The target is an HTH domain-containing protein from Haloglomus.

Target sequence: MTASPLTAGLAPEAESETPPLPEGVTVTLWVRATTPEADEEADEQQTRLRERVTALAEAGVETTVHECPDHVTDPGTMVETAALQAFDHYRAVAGRLGVRLDPFFRCWTNPDGSRTVVYPPACLAIEREGTLTGLYPCEIDGERFTVEDALDAIETGEVENLR

Starting minibinder sequence: NKNSSGLDGQFGDEESARKFLEKVRERVKDMPREDFKKDFEKFIAYLKKNGALIAEKIFKKLYDIEFN

This is the structural model for those sequences.
Amino acid sequence: MTASPLTAGLAPEAESETPPLPEGVTVTLWVRATTPEADEEADEQQTRLRERVTALAEAGVETTVHECPDHVTDPGTMVETAALQAFDHYRAVAGRLGVRLDPFFRCWTNPDGSRTVVYPPACLAIEREGTLTGLYPCEIDGERFTVEDALDAIETGEVENLR
Amino acid sequence: NKNSSGLDGQFGDEESARKFLEKVRERVKDMPREDFKKDFEKFIAYLKKNGALIAEKIFKKLYDIEFN
């Protein structure tokens, strides 16, 4: 089973810069905060992703970029709590629609009852008129989709992987 | 607002911010007040860094109420 909700490749999309996004689409990039032990490859990926999102903004796409902690405990700091609240909302929406985030977000309960979550280096959320319509990285029917896959698909106007 | 923050969506009004702060207090009830104050200051800086201008203004107000 190889079907993908991101299958925009069937469209005869012109190679000229055509950003055919529906009106009211917002793209939010979440990047993990840099630490002293930061992985050099992850830092380079974040830089490239920021540049790609900046290019979308220059082409007229509504974008935002946020920094989130690399991992959080719950209970934790206010920053950690706010970040966790946002991602728990995303996970709940994705879960109701059968989109799995588990391979990319590592979450476990510690012996003392607290919870630890480790985030991927980057996460991309796509919203249409306030409703979450895409969330990357993710897994749908055993197939994995990256933030890069999502950005590639945006050029064809196929910005949904949820519903 | 071209660079509106998702954090301003999350904390775009005082009721949402107060509800969040009540959850924070419940989770940190045994934390020394000095540590909570520093945590709150770091959170406000985080909001500013991420362009969450509405949330930053609200939480600065709540900070003053909490510690002054």

All structures and binding effects described here are predicted by computation, and none is measured in a laboratory.

The first step applies N1S/K23Y/V24H to the starting design. The binder's Asn1, in the N-terminal loop, and Lys23, in helix 1, have no stable target contact, while Val24 rests against target Met78. With these replacements introduced, the predicted affinity rises, and this design becomes the baseline.

His24 keeps the Met78 contact, reaches target Thr77 and hydrogen-bonds to target Thr81, which Tyr23 also touches. Ser1 stays free, and binder Leu7 gains contact with target His66. Fuller coverage of the partly polar surface around Thr81 may explain the gain, though no single replacement can take the credit.

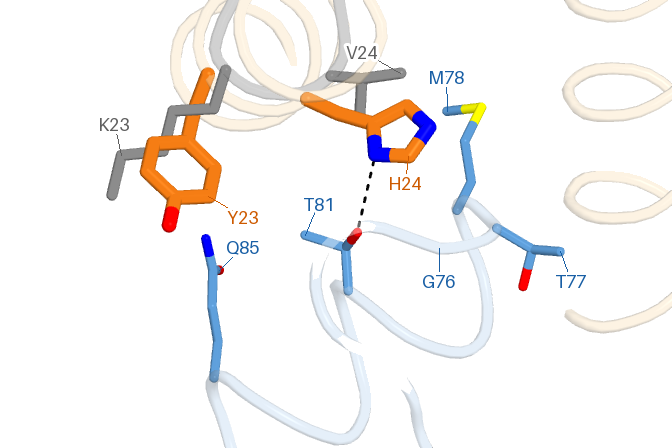
V24H and K23Y near target Thr77, Met78 and Thr81, with old side chains in gray, new ones in orange and target residues in blue. Each close-up shows one of several predicted models, with close polar atoms joined by dashes; a bond that most other predictions lack is treated as absent in the text.

Next comes S5G/F36Y. In the binder's loop, Ser5 grazes target Thr26, Thr28 and Glu127, while Phe36 in helix 2 has no lasting contact. Once the pair is introduced, the design becomes a tighter binder in the prediction and is the new baseline.

Tyr36 and binder Leu21 now meet target Met78. Gly5 makes little contact itself, but the backbone of neighboring Gly6 gains hydrogen bonds to target Thr28 and Glu127. Glycine's flexibility may let the loop settle against these strand residues, although either replacement could be responsible for the improvement.

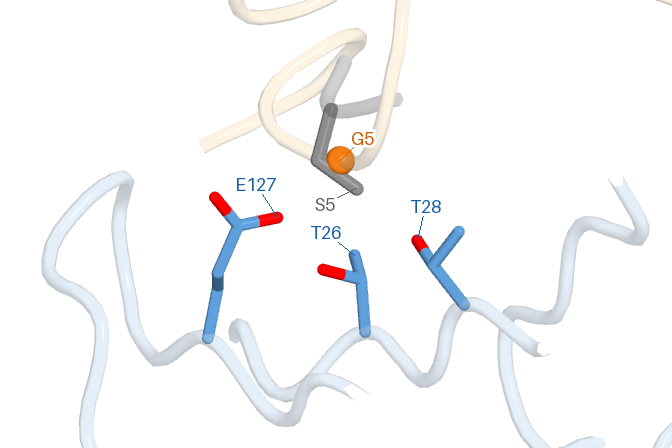
S5G beside target Thr26, Thr28 and Glu127.

S4P/P32S/N50Q alters two loop positions and one in helix 2. Binder Ser4 skims target Thr26, Pro32 has no stable partner, and Asn50 hydrogen-bonds to target His66 and the backbone of Glu67. The trio leaves predicted binding essentially unchanged, so the baseline stays.

Gln50 preserves both hydrogen bonds, suggesting that a longer amide can do the same job. Pro4 touches the target only lightly, and Ser32 remains free.

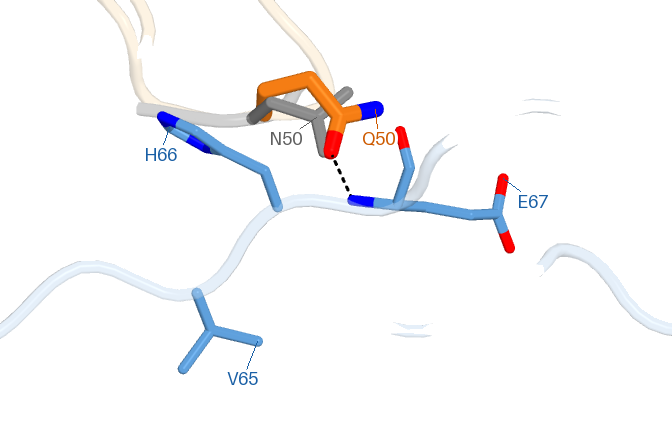
N50Q beside target Val65, His66 and Glu67.

H24I/R27L changes helix 1, where His24 bonds to target Thr81 and Arg27 forms a salt bridge with target Asp74 while touching Pro75. In predicted binding, this variant is probably indistinguishable from the baseline, and it is not kept.

Ile24 lies against target Met78 and Thr81, while Leu27 hardly reaches the target. Both polar links disappear at no evident net cost, perhaps because such bonds gain little when water competes for them.

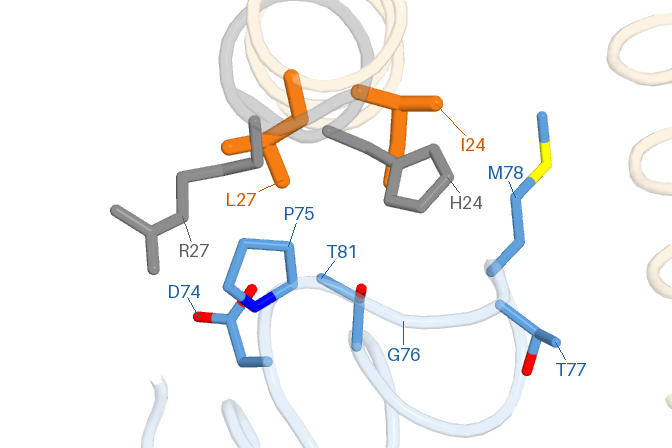
H24I and R27L near target Asp74, Pro75, Met78 and Thr81.

In L7H/H24Y/Y46N, His24 changes along with the loop's Leu7, which touches target Trp30 and His66, and helix 2's Tyr46, which touches target Val79 and bonds to the Glu67 backbone. Carrying these replacements, the binder is predicted to bind far worse than the baseline, which is retained.

The binder shifts position, His7 loses its hold, and Asn46 reaches only target Val79. Tyr24 finds new hydrogen bonds, but binder Gly6 loses its own. Trading two largely nonpolar side chains for more polar ones plausibly loosens the grip on the target's strands.

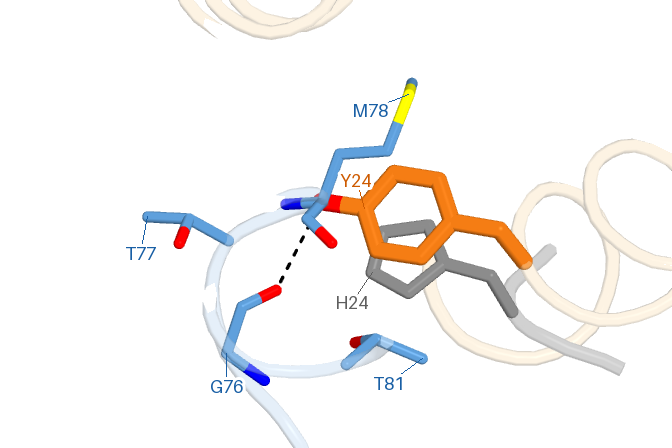
H24Y beside target Gly76, Thr77, Met78 and Thr81.

F20W/Y36E/F43Q replaces three binder aromatics around target Met78. Phe20 in helix 1 also covers target Thr81, Ala82 and Gln85, and Phe43 in helix 2 covers target Val79 and Ala82. The change badly hurts predicted binding and is dropped.

No reliable bound arrangement emerges, so the new contacts are unknown. Placing a charge, an amide and a bulkier ring around a mostly hydrophobic patch may disrupt the interface or the binder's own fold.

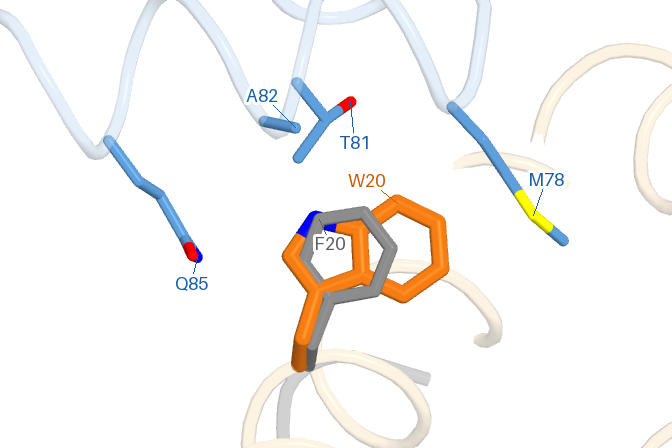
F20W, overlaid on the earlier design's pose, near target Met78, Thr81, Ala82 and Gln85.

G5I/Y46M/N50L puts hydrophobic side chains in place of the binder's lightly engaged Gly5 and of Tyr46 and Asn50, which both bond to the backbone of target Glu67. With these introduced, computed affinity falls sharply, and the baseline stands.

Ile5 reaches target Trp30 and Tyr90 and takes over Gly6's backbone bond to target Glu127. However, the side chains of Met46 and Leu50 cannot donate hydrogen bonds, and the lost links to Glu67 are a likely cause of the drop.

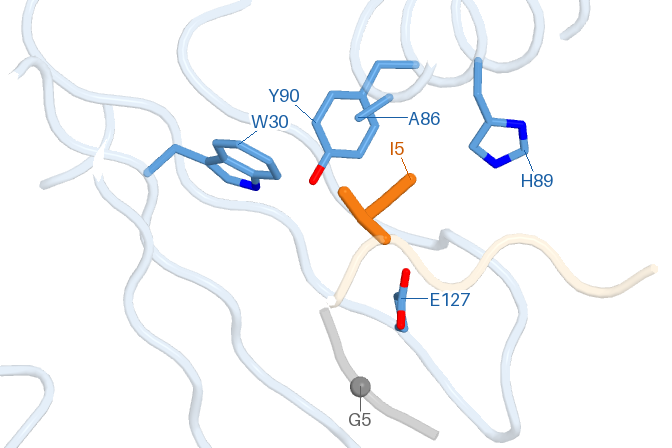
G5I near target Trp30, Tyr90 and Glu127, with the old binder overlaid on the new pose.

The next step is H24I/F40R. Binder His24 and helix 2's Phe40 both touch target Met78. Once the pair is introduced, the design is predicted to be neither a tighter nor a weaker binder, and it is set aside.

Both new residues still touch Met78. Arginine's long hydrocarbon stem may substitute for the ring while its charge stays exposed to water.

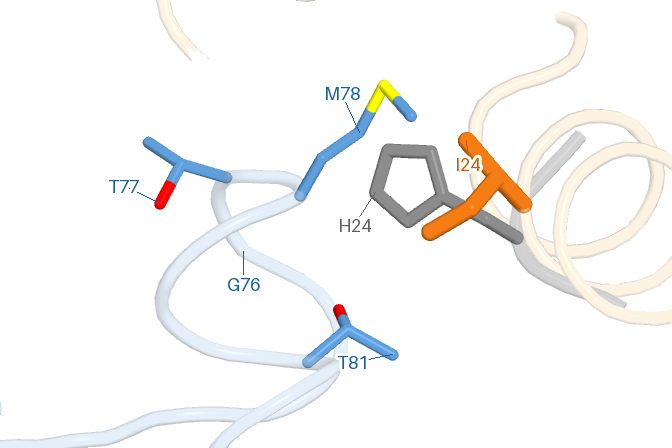
H24I beside target Gly76, Thr77, Met78 and Thr81.

G5S/H24V/N50Q restores two starting residues and lengthens an amide. In the baseline, Gly5 brushes target Thr28 and Glu127, His24 bonds to target Thr81, and Asn50 engages target His66 and Glu67. The combination greatly weakens predicted binding and is discarded.

Binder Gly6 loses its hydrogen bonds, Leu7 leaves target Trp30, Val24 cannot bond to Thr81, and Gln50 keeps only the Glu67 link. Since N50Q and the loss of histidine are each tolerated in earlier steps, suspicion falls on Ser5 disturbing the loop, though the effects may combine.

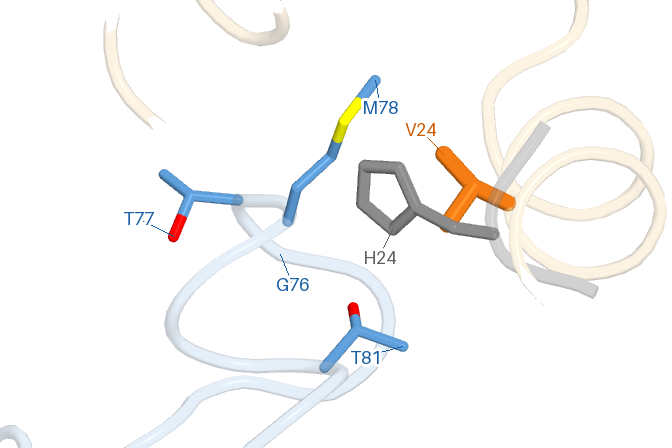
H24V beside target Gly76, Thr77, Met78 and Thr81.

F20L/R27K/V28M stays within helix 1. Phe20 spans the target helix from Met78 to Gln85, Arg27 pairs with target Asp74, and Val28 grazes target Gly76. The modelled affinity is probably no different from that of the baseline, which stays.

Leu20 retains target Thr81 and Ala82, Lys27 keeps only target Pro75, and Met28 remains peripheral. A smaller hydrophobic residue seems adequate at position 20, and the salt bridge again looks dispensable.

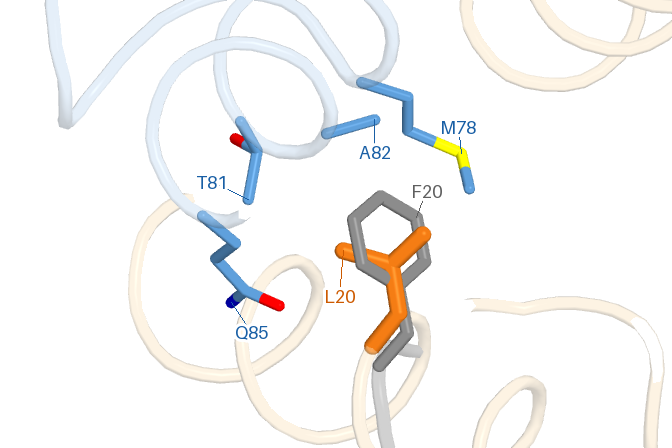
F20L beside target Met78, Thr81, Ala82 and Gln85.

K2N/H24Y/Y36F replaces the loop's unengaged Lys2, together with His24 and Tyr36, both against target Met78. Carrying these, the binder is expected to bind like the baseline, so they are not adopted.

Tyr24 hydrogen-bonds to the backbone of target Gly76 and Met78, while Asn2 and Phe36 make no lasting contact. Either Tyr36 contributes little or Tyr24 offsets its loss. This tolerance of Tyr24 also points toward L7H or Y46N as the trouble in the earlier step that combines all three.

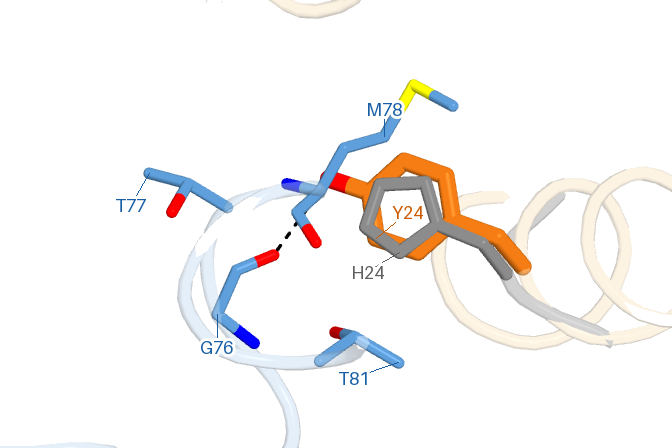
H24Y near target Gly76, Thr77, Met78 and Thr81.

F20Y/H24L/N50F alters binder Phe20 and His24, which flank target Thr81, and Asn50, bonded to the target's Glu67 backbone. The change severely hurts computed binding, and the baseline remains.

Tyr20 adds hydrogen bonds to the backbone of target Met78 and Ala82, and Leu24 makes the same contacts as the tolerated isoleucine. Phe50 stays against the target strand but loses the Glu67 bond, and binder Gly6 releases target Glu127. These losses may explain the result, although a cost from burying Tyr20's hydroxyl cannot be excluded.

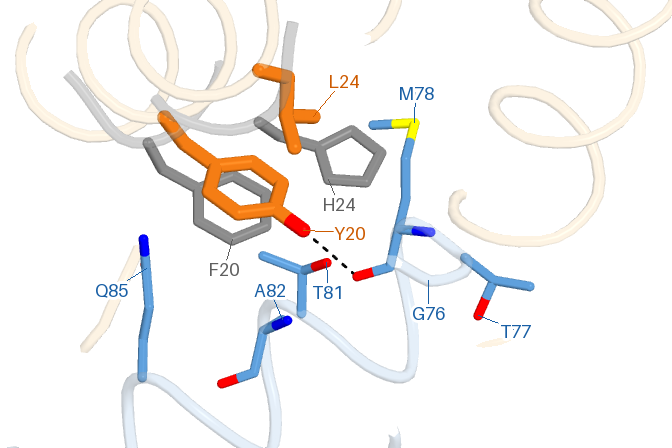
F20Y and H24L near target Met78, Thr81, Ala82 and Gln85.

H24F/Y46I exchanges binder His24, bonded to target Thr81, and Tyr46, which lies across target Glu67 and Val79. With the pair introduced, predicted affinity falls steeply, and the variant is dropped.

Phe24 covers the same residues as histidine, without the hydrogen bond. Ile46 keeps Val79 but loses Glu67 entirely, and binder Gly6 again releases target Glu127. Because position 24 accepts varied side chains, the likelier cause is the loss of tyrosine's reach and hydroxyl at position 46.

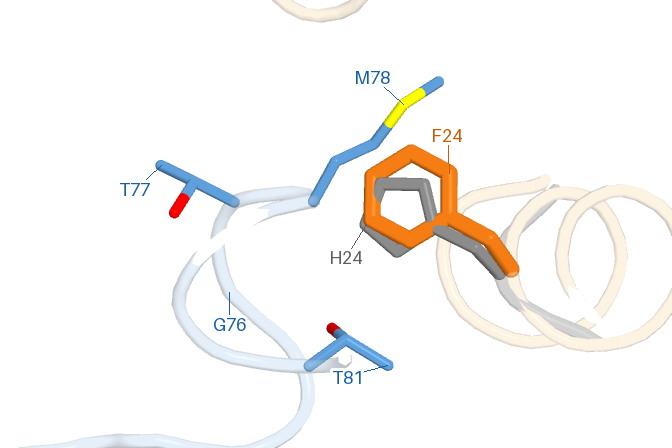
H24F beside target Gly76, Thr77, Met78 and Thr81.

G6V/Y36E replaces binder Gly6, whose backbone bonds to target Thr28 and Glu127, and Tyr36, which touches target Met78. Once both are introduced, the design becomes a much weaker binder in the model and is not kept.

Val6 leans on target Thr28 and Trp30 and bonds through its backbone to target His66, giving up the original hydrogen bonds. Glu36 has no stable contact. A branched side chain may distort the loop, or a carboxylate may be unwelcome near Met78, and this step cannot separate the two.

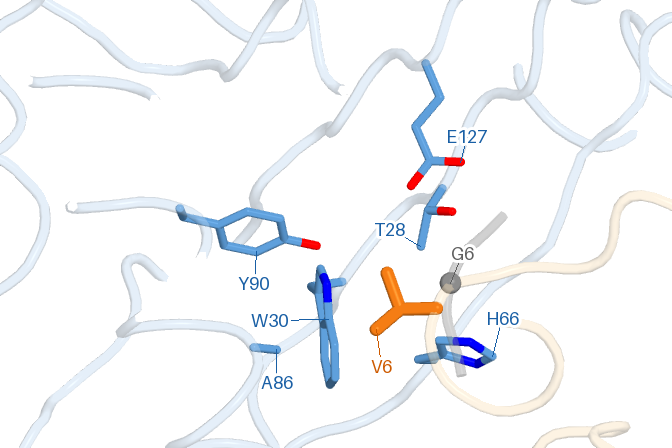
G6V near target Thr28, Trp30, His66 and Glu127.

G5A/H24V adds a methyl group to binder Gly5, which skims target Thr26, Thr28 and Glu127, and replaces His24 beside target Thr81. The pair leaves predicted binding about the same, and the baseline is retained.

Val24 touches only target Met78. Gly6 loses its hydrogen bonds, but the Ala5 backbone bonds to target Tyr90 and Glu127. The loop appears to find a substitute anchor, which the Ser5 variant lacks.

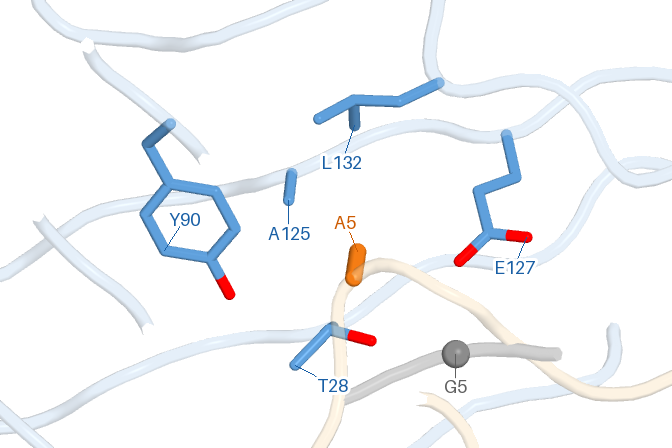
G5A near target Thr28, Tyr90 and Glu127, with the old binder overlaid on the new pose.

S4T/F11Y/D39K involves loop residues Ser4, grazing target Thr26, and Phe11, against target Ala82. Asp39 in helix 2 touches target Thr77 and bonds to the Met78 backbone. Predicted binding is probably indistinguishable from the baseline's, so nothing is carried forward.

Thr4 remains marginal, Tyr11 adds a hydrogen bond to target Gln85, and Lys39 largely loses contact. The gain and loss may cancel, or both may be small.

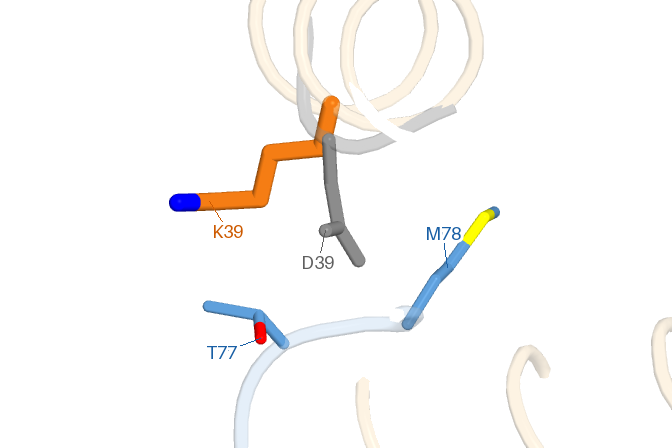
D39K beside target Thr77 and Met78.

The best design overall is the baseline from the second step. It carries N1S/S5G/K23Y/V24H/F36Y and is predicted to bind far better than the start, with a confidently modelled interface.

Final sequence: SKNSGGLDGQFGDEESARKFLEYHRERVKDMPREDYKKDFEKFIAYLKKNGALIAEKIFKKLYDIEFN

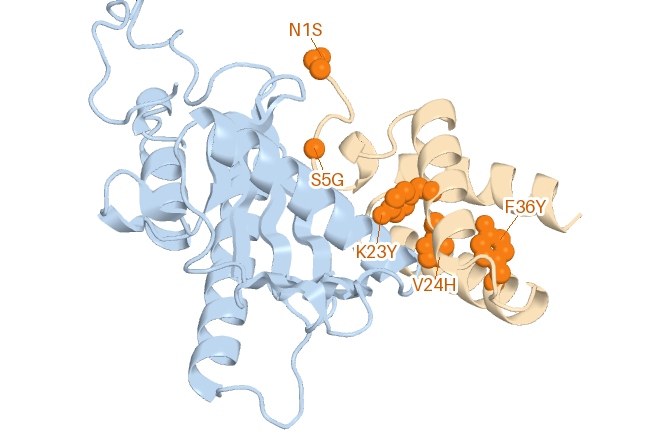
The final complex, with the target in pale blue, the binder in pale orange and side chains that differ from the start as orange spheres.

The predictions favor a binder that holds three parts of this target. The first is the helix bearing target Met78, Val79, Thr81 and Ala82, which suits a largely hydrophobic cover from binder positions 11, 20, 21, 23, 24, 36, 40 and 43. There is latitude here: in the combinations tried, position 24 accepts histidine, isoleucine, valine or tyrosine, position 20 accepts leucine, and position 40 accepts arginine. The nearby polar contacts of binder Arg27 and Asp39 appear replaceable.

The second is the target strand at His66 and Glu67, where the predictions favor tyrosine at binder position 46 and an amide at 50, both hydrogen-bonded to the Glu67 backbone. The third is the surface around target Thr28, Trp30 and Glu127, which suits a binder loop with glycine or alanine at 5, glycine at 6 and leucine at 7.

The changes to avoid are those that remove Tyr46, put a nonpolar residue at 50, cost the loop its backbone bond to target Glu127, or place glutamate at 36. Each appears only in variants predicted to bind far worse, though always alongside other replacements, so its individual cost remains an inference.